# A minibinder against a bacterial L-dopachrome isomerase

The target was an L-dopachrome isomerase from bacteria.

Target sequence: MIYERTDFMPFIDVKTNVAFSKEKADELMKELSGSLKAIGKSETYVMCAVNDALKMRFQGSDEPTAIVEVKLLGKGTKDGYAKVTENICGIMQSYGVEGKRCYVKYDEVEHWGMDSFMF

The starting design was a helical minibinder of 92 residues.

Starting sequence: GRMRVIELLNELIRILERYIPEATPDNRGFAQLILKPLRGAKKADKKLMIKWSRLAIGMLKVLIKSAPEKYAKQLRATIKKLKKALKEYEGE

The two are predicted to dock like this:
């Protein structure tokens, strides 16, 4: 029997030059965590962070820009990533970052720990 | 004590091993992930056995939300017993 590995316990890390209030950042993090429901993933072990008001440039300007880094245990699929990317870009647009100026990347890792345990 | 905790960990492992072949791909992968702390806890000292058993219980509660009732019922029953055994073992 062949068992398929799937993506688990993602960390979604937003880096952007846009400045957010605490309330806006909390809303953004909630929306980002919730975006995984569209691909059938539970939010329970999702961690999210917003690093805002950074010194950033893209395409020669400091207009609003972001990179959303998604670190995960295991491996996702291109179709799953495409759906998540679409959702993340839509969310970031509503928070002031055009899709053309928003990178989304996925780091698939083999080693992940929690509660002194290594998966 | 320790042997009772191990018995209940083995029961959870057996339930997951029976479920895995008929699980959806997502639930199969998650069940296989849960097997890791269950098996690790059996080999650990008292402190880590308790910690990693509780970690596995938390993960099982997530799996149960989408698992067929046949397996979810068995998992819930065994988790209840395991929680009690862990509390007793911790107090020894």
């Amino acid at each position: 029997m062949i068992y398929e590995r799937t993506d688990f316990m993602p960390f979604i890390d937003v880096k952007t030059n846009v400045a957010f209030s605490k309330e806006k950042a909390d809303e953004l993090m909630k929306e980002l965590s919730g975006s995984l429901k569209a691909i059938g993933k539970s939010e329970t072990y999702v961690m999210c962070a917003v690093n805002d008001a950074l010194k950033m440039r893209f395409q020669g300007s400091d207009e609003p820009t972001a990179i959303v880094e998604v670190k995960l245990l295991g491996k996702g699929t291109k179709d799953g990533y495409a759906k998540v990317t679409e959702n993340i870009c839509g969310i970031m647009q509503s928070y002031g970052v055009e899709g053309k100026r928003c990178y989304v990347k996925y780091d698939e890792v083999e080693h992940w720990g929690m509660d002194s345990f290594m998966f | 004590g320790r042997m009772r905790v191990i018995e209940l960990l083995n029961e959870l492992i057996r339930i997951l091993e029976r479920y895995i072949p008929e699980a959806t791909p997502d639930n199969r992968g998650f069940a296989q992930l849960i097997l890791k702390p269950l098996r690790g806890a059996k080999k650990a000292d008292k402190k880590l056995m308790i910690k990693w058993s509780r970690l596995a219980i938390g993960m099982l509660k997530v799996l149960i939300k989408s698992a067929p009732e046949k397996y979810a019922k068995q998992l819930r029953a065994t988790i209840k017993k395991l929680k009690k055994a862990l509390k007793e073992y911790e107090g020894e």

The site was made mostly of loops. The binder's second helix lay against the target's Phe8, Leu73, Phe117 and Phe119, while its third reached Met9, Thr44, Tyr45 and the C-terminal stretch from Met114 onward. All structures and binding effects here were computed rather than measured, and the predictions may be mistaken.

Each candidate was built on the best design so far and compared with it. Its edits, always on the binder, were carried forward only if the prediction improved.

## The hydrophobic patch and its borders

The first candidate combined Q32D, K36R and M59Y. Gln32 had grazed the target's Glu4, Lys36 had lain across Phe117 and Phe119, and Met59 had touched Met9, Tyr45 and Phe119, with a backbone hydrogen bond to Tyr45. The prediction was a far worse binder. No reliable binding mode emerged, though an acid beside Glu4 and a rigid ring in place of methionine were both plausible liabilities.

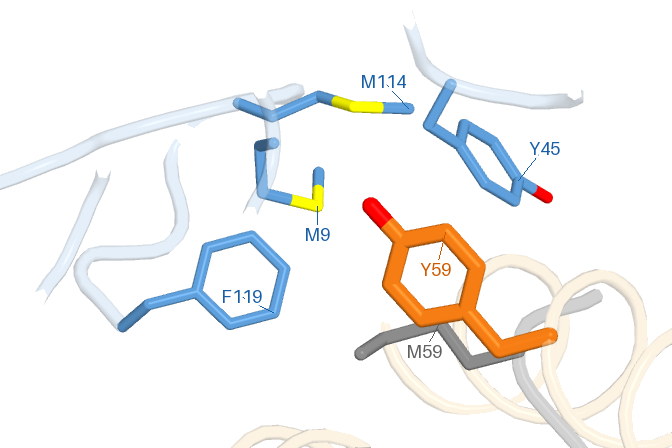
M59Y near the target's Met9, Tyr45 and Phe119, with the old side chain in gray, the new one in orange and target residues in blue. Dashes in these pictures mark polar contacts in a single prediction; some don't hold up in repeat predictions, and the text doesn't count them.

Next came L33I with M59V. Leu33 had sat among the target's Phe8, Leu73 and Phe119, and Met59 had spanned Met9, Tyr45 and Phe119. This binder was predicted to underperform the best design so far. Ile33 kept leucine's partners, but Val59 reached only Tyr45, while the binder's Leu55 picked up Phe119. Valine was probably too short to replace methionine.

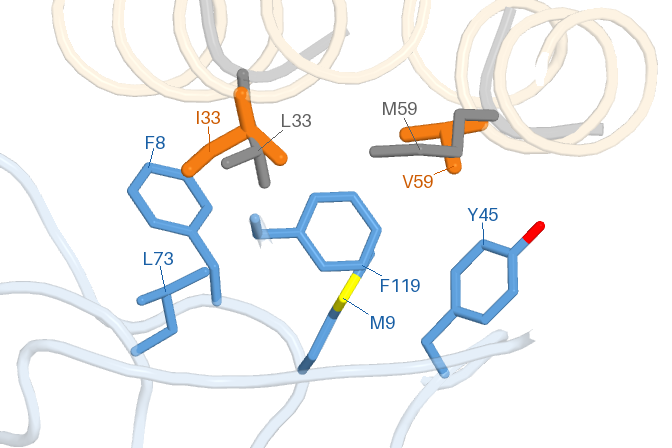
L33I and M59V among the target's Phe8, Met9, Tyr45, Leu73 and Phe119.

R28Y, Q32S and K36A changed an arginine with no lasting hold on the target, the glutamine near Glu4 and the lysine over Phe117 and Phe119. Here, computed binding got worse. Tyr28 found the target's Tyr3, but Ser32 had no regular partner and Ala36 kept only Phe117. The binder's Leu33 also lost Leu73, and Met59 lost Met9 and its hydrogen bond. Lysine's long aliphatic stem may have been useful cover for the rings.

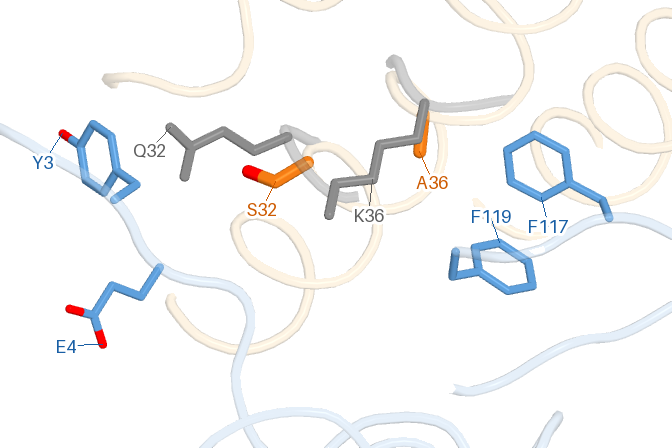
K36A and Q32S with the target's Tyr3, Glu4, Phe117 and Phe119.

W52L and L55Y both lay on the third helix. Trp52 had hydrogen-bonded to the backbone of the target's Asp115 and rested against Ser116 and Phe117, and Leu55 had touched Met114 and Phe117. The pair was predicted to weaken binding greatly, and the binder could not be placed with confidence. Leucine has no side-chain donor to replace the indole NH, and tyrosine may have crowded position 55.

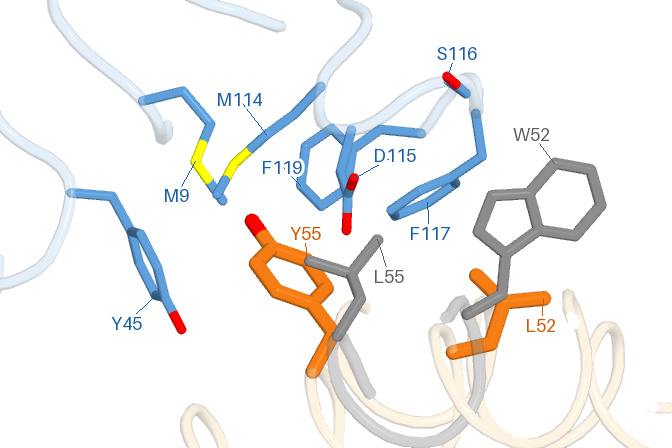
L55Y and W52L beside the target's Tyr45 and its stretch from Met114 to Phe117.

P37G and L55I replaced the proline against the target's Phe117 and Phe119 and the leucine against Met114 and Phe117. According to the prediction, this variant bound far worse, with no dependable docking. Proline often stacks well on aromatic rings, a surface glycine cannot offer, although isoleucine's different branching could also have mattered.

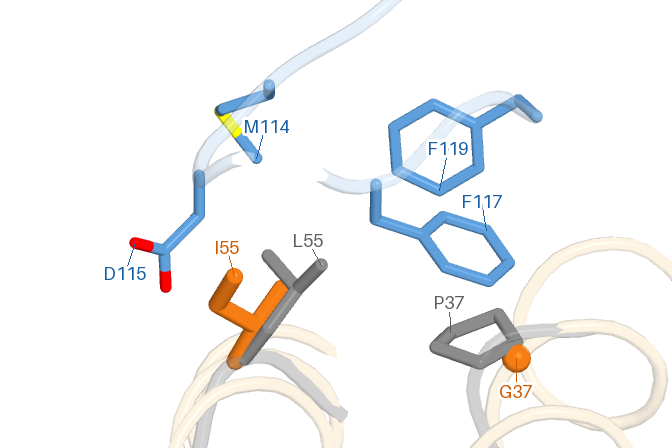
L55I and P37G, laid onto the earlier design's pose, near the target's Met114, Phe117 and Phe119.

The following candidate carried G29I, L33F and W52I. Gly29 had just brushed the target's Phe8, Leu33 had met Phe8, Leu73 and Phe119, and Trp52 had held the Asp115 backbone, Ser116 and Phe117. Against the target, it was expected to perform far worse than the best design so far. Its placement was uncertain, so added bulk near Phe8 and loss of the indole both remained suspects.

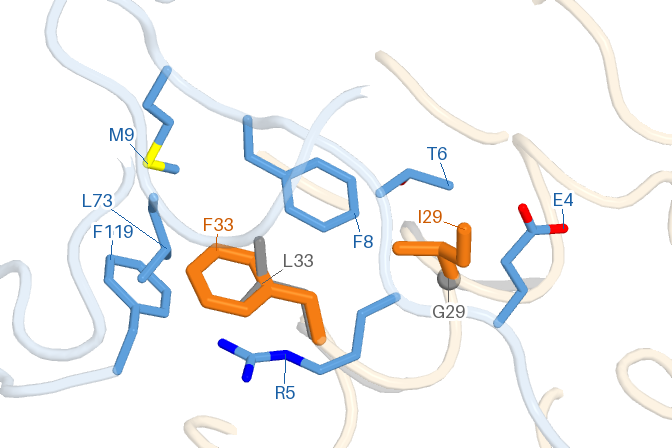
L33F and G29I, laid onto the earlier design's pose, around the target's Phe8, Leu73 and Phe119.

F30L, K51R and L55F altered the binder's contact with Phe8, its salt bridge to Asp115 and its packing against Met114 and Phe117, respectively. The result was a worse binder in the model. Leu30 now touched Tyr45, Arg51 kept the bridge and hydrogen-bonded to Ser116, and Phe55 added Asp115 and Phe119. But the binder shifted, Trp52 lost its backbone hydrogen bond and Leu33 left Leu73. The new contacts apparently did not repay the displaced ones.

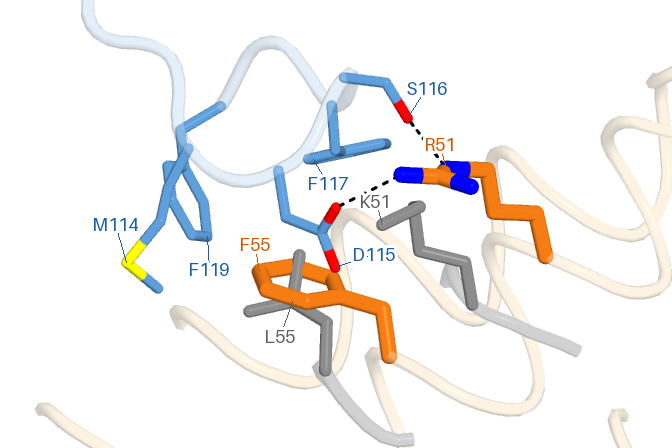
L55F and K51R along the target's Met114, Asp115, Ser116, Phe117 and Phe119.

I20K, at a first-helix position without regular target contact, was paired with M59V, at the methionine touching Met9, Tyr45 and Phe119. This binder was computed to fall short of the best design so far. Lys20 found no partner, Val59 again reached only Tyr45, and Leu33 lost Leu73. New contacts from Leu55 to Phe119 and Val62 to Tyr45 seemingly did not compensate. Both valine candidates suggested that position 59 needed reach, though neither isolated the edit.

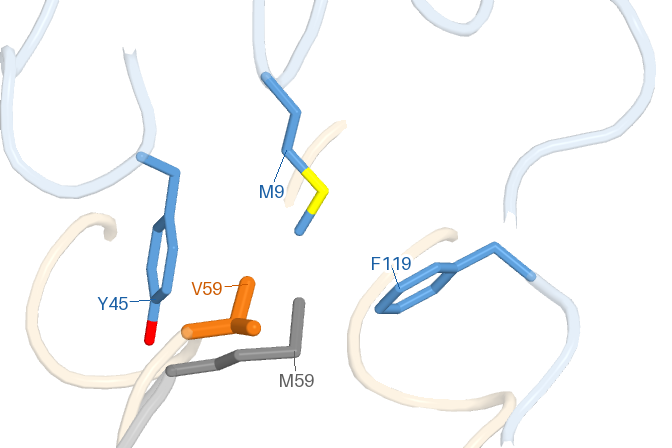
M59V facing the target's Met9, Tyr45 and Phe119.

R28Y was then combined with L33W. Arg28 had been free of the target, whereas Leu33 had nestled among Phe8, Leu73 and Phe119. With these edits, predicted binding got worse, and the arrangement of the complex was unresolved. As with phenylalanine earlier, a ring may have been too large for position 33.

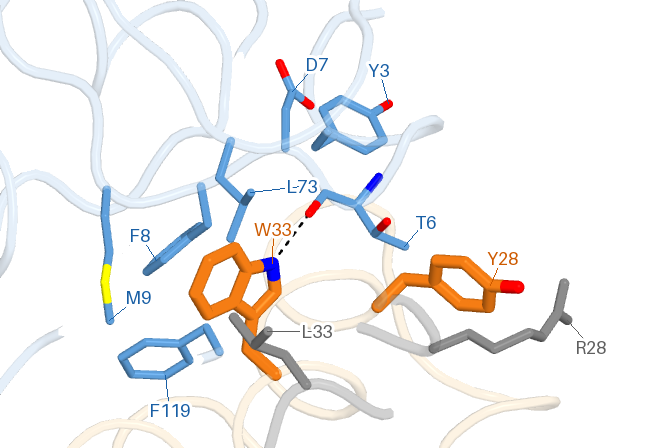
L33W and R28Y near the target's Tyr3, Phe8, Leu73 and Phe119.

G29H and K51H put histidines in place of the glycine skimming the target's Phe8 and the lysine paired with Asp115. The calculation predicted much weaker binding and gave no trustworthy complex. Histidine is shorter than lysine and mostly neutral, making it a poor salt-bridge partner, and position 29 may have had little room for a side chain.

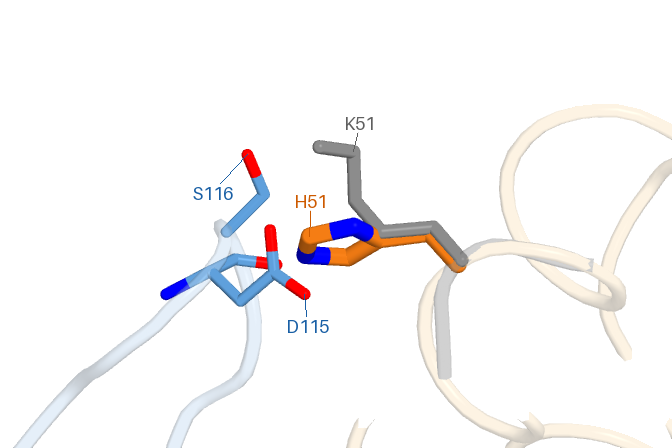
K51H, laid onto the earlier design's pose, beside the target's Asp115 and Ser116.

## The N-terminal segment and the loop from Gly40 to Tyr45

D26N and K65E changed an aspartate in marginal contact with the target's Lys41 and a lysine with no persistent contact. According to the prediction, this variant bound better, and both edits were carried forward. Asn26 lay against Arg5 and hydrogen-bonded to Lys41, while Glu65 just reached Ser42. An amide, which can both donate and accept hydrogen bonds, may have suited this spot, but the two edits were not separated.

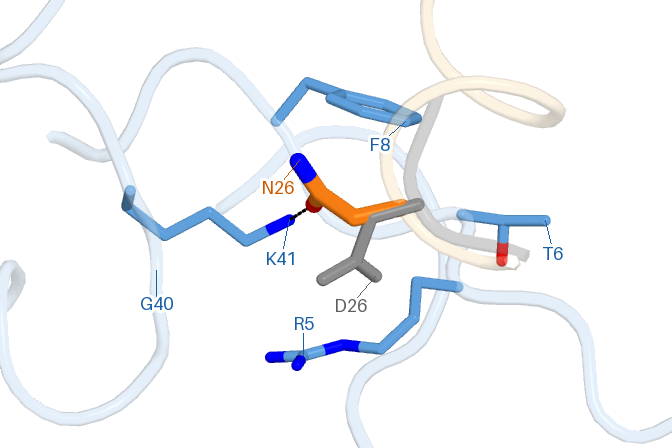
D26N with the target's Arg5, Phe8, Gly40 and Lys41.

E17R, Q32R and G58D followed. Glu17 had been out of contact, Gln32 had grazed the target's Glu4, and Gly58 had grazed Tyr45. In the model, this variant performed better than the best design so far and replaced it. Arg32 formed a salt bridge with Glu4, while Arg17 stayed unengaged and Asp58 only skimmed Tyr45. The binder's Pro25 also gained a backbone-to-backbone hydrogen bond with Arg5, and Arg28 reached Ile2. The charge pair plausibly helped secure the target's N-terminal segment.

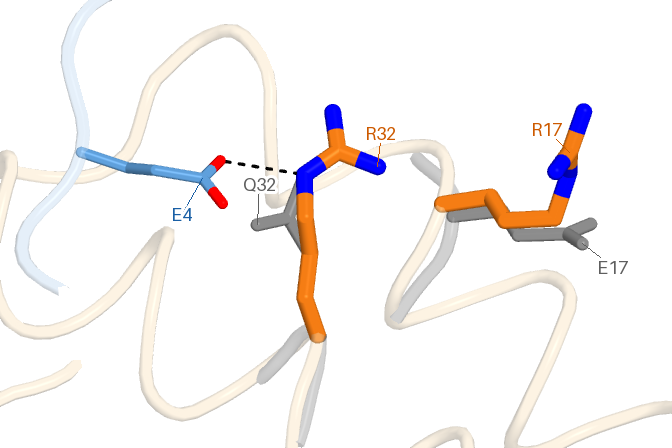
Q32R and E17R, shown with the target's Glu4.

## The center and rim of the interface

W52Y and M59E replaced the tryptophan on the target's Asp115, Ser116 and Phe117 and the methionine, which by then touched Tyr45 and Phe119. The computed outcome was a far worse binder, with no settled position on the target. Burying a carboxylate among aromatic rings is costly, and tyrosine's hydroxyl would probably not land where the indole NH had.

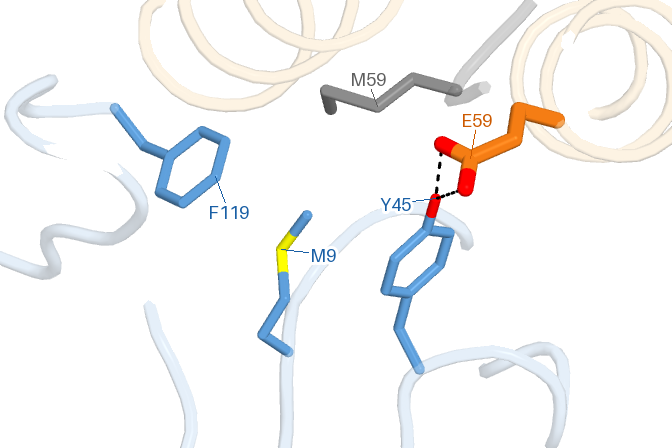
M59E among the target's Met9, Tyr45 and Phe119.

I20M, L35I and R39E all changed residues that had no consistent contact with the target. This binder was predicted to outbind the best design so far, so all three edits were kept. Met20 lightly touched the target's Glu4, and Arg32 now lay against Glu4 as well as pairing with its charge. Ile35 and Glu39 remained unengaged. These small contact changes did not really explain the gain.

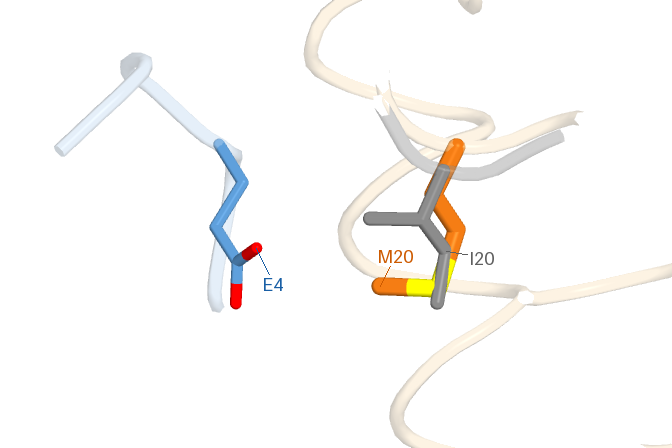
I20M near the target's Glu4.

R32Y and E65D replaced the arginine bridged to the target's Glu4 and the glutamate at the edge of Ser42. Modelled binding got far worse. Tyr32 hardly reached Glu4, and Asp65 had no regular partner. The binder's Pro25 also lost Tyr3 and its hydrogen bond to Arg5, and Asn26 came off Arg5. This suggested that the salt bridge had supported its neighbors' contacts.

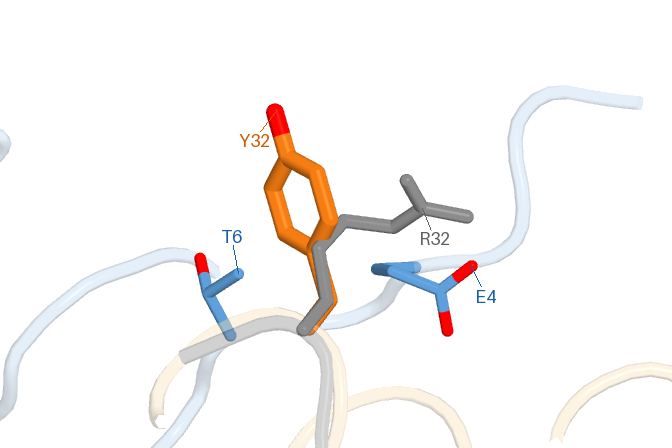
R32Y beside the target's Glu4 and Thr6.

P25W, K36V and K51H came together. Pro25 had touched the target's Tyr3 and bonded to the Arg5 backbone, Lys36 had covered Phe117 and Phe119, and Lys51 had paired with Asp115. The edits were predicted to weaken binding severely, and no credible complex was found. Three separate contact points had changed, so the loss could not be assigned to any one.

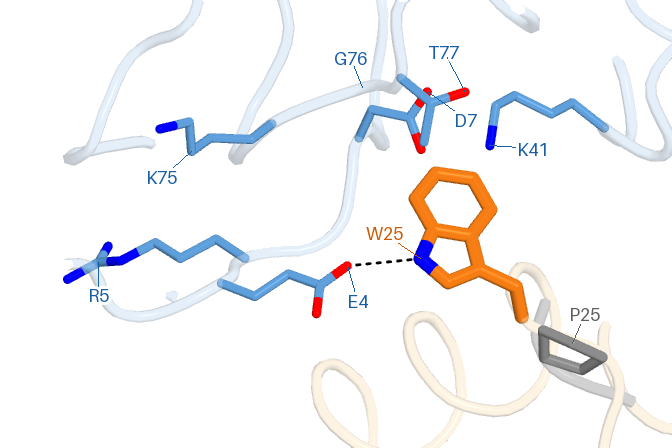
P25W near the target's Glu4, Arg5, Asp7 and Lys41.

L9N changed a first-helix leucine away from the interface, while N26D and R32Q restored the starting residues where Asn26 had held the target's Arg5 and Lys41 and Arg32 had held Glu4. According to the prediction, this variant bound far worse. Asp26 made a salt bridge with Arg5, but Gln32 moved to Tyr3, Pro25 lost Tyr3 and Arg5, and Arg28 lost Ile2. Again the hold on the N-terminal segment loosened without Arg32, although L9N may also have disturbed the binder's fold.

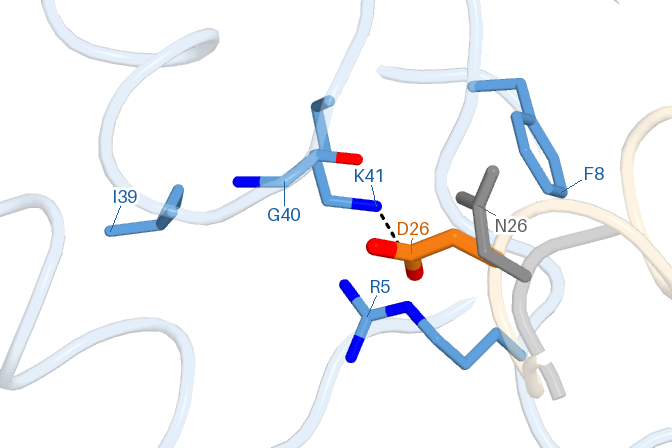
N26D with the target's Arg5, Phe8, Gly40 and Lys41.

## The whole interface

The overall best design carried E17R, I20M, D26N, Q32R, L35I, R39E, G58D and K65E. It was predicted to bind far better than the start, with a confidently modelled interface.

Final sequence: GRMRVIELLNELIRILRRYMPEATPNNRGFARLIIKPLEGAKKADKKLMIKWSRLAIDMLKVLIESAPEKYAKQLRATIKKLKKALKEYEGE

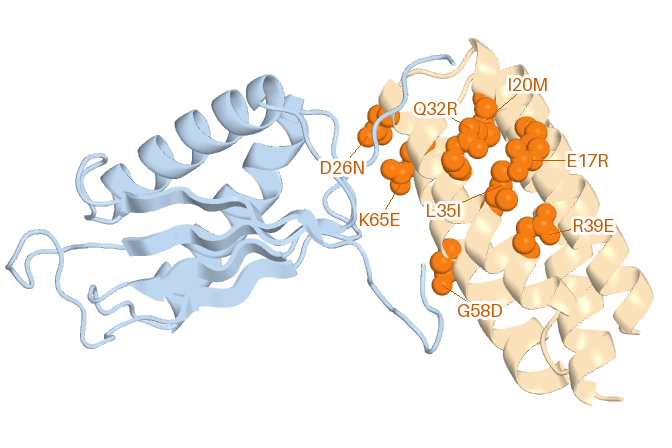
The final complex, with the target in pale blue, the binder in pale orange and side chains that differ from the start as orange spheres.

The predictions favored keeping the original core, although grouped edits left each residue's share uncertain. On the binder, that meant an aromatic Phe30 against the target's Phe8 and Tyr45, leucine-sized side chains at 33 and 55, and Lys36 and Pro37 over Phe117 and Phe119. It also meant a long, flexible, nonpolar Met59 against Tyr45 and Phe119, with Val62 on Thr44. The target's Asp115 was best served by a cation at 51 and by Trp52 donating a hydrogen bond to its backbone.

The predicted gains came with edits around that core. The favored arrangement had Arg32 paired with the target's Glu4, a neutral amide at 26 beside Arg5 and Lys41, and Pro25 and Arg28 holding the segment from Ile2 to Arg5. The predictions disfavored candidates with bulk at 29, rings at 33 or 55, a short, aromatic or acidic residue at 59, histidine at 51, or any of the tested replacements for Lys36, Trp52 and, once it was in place, Arg32.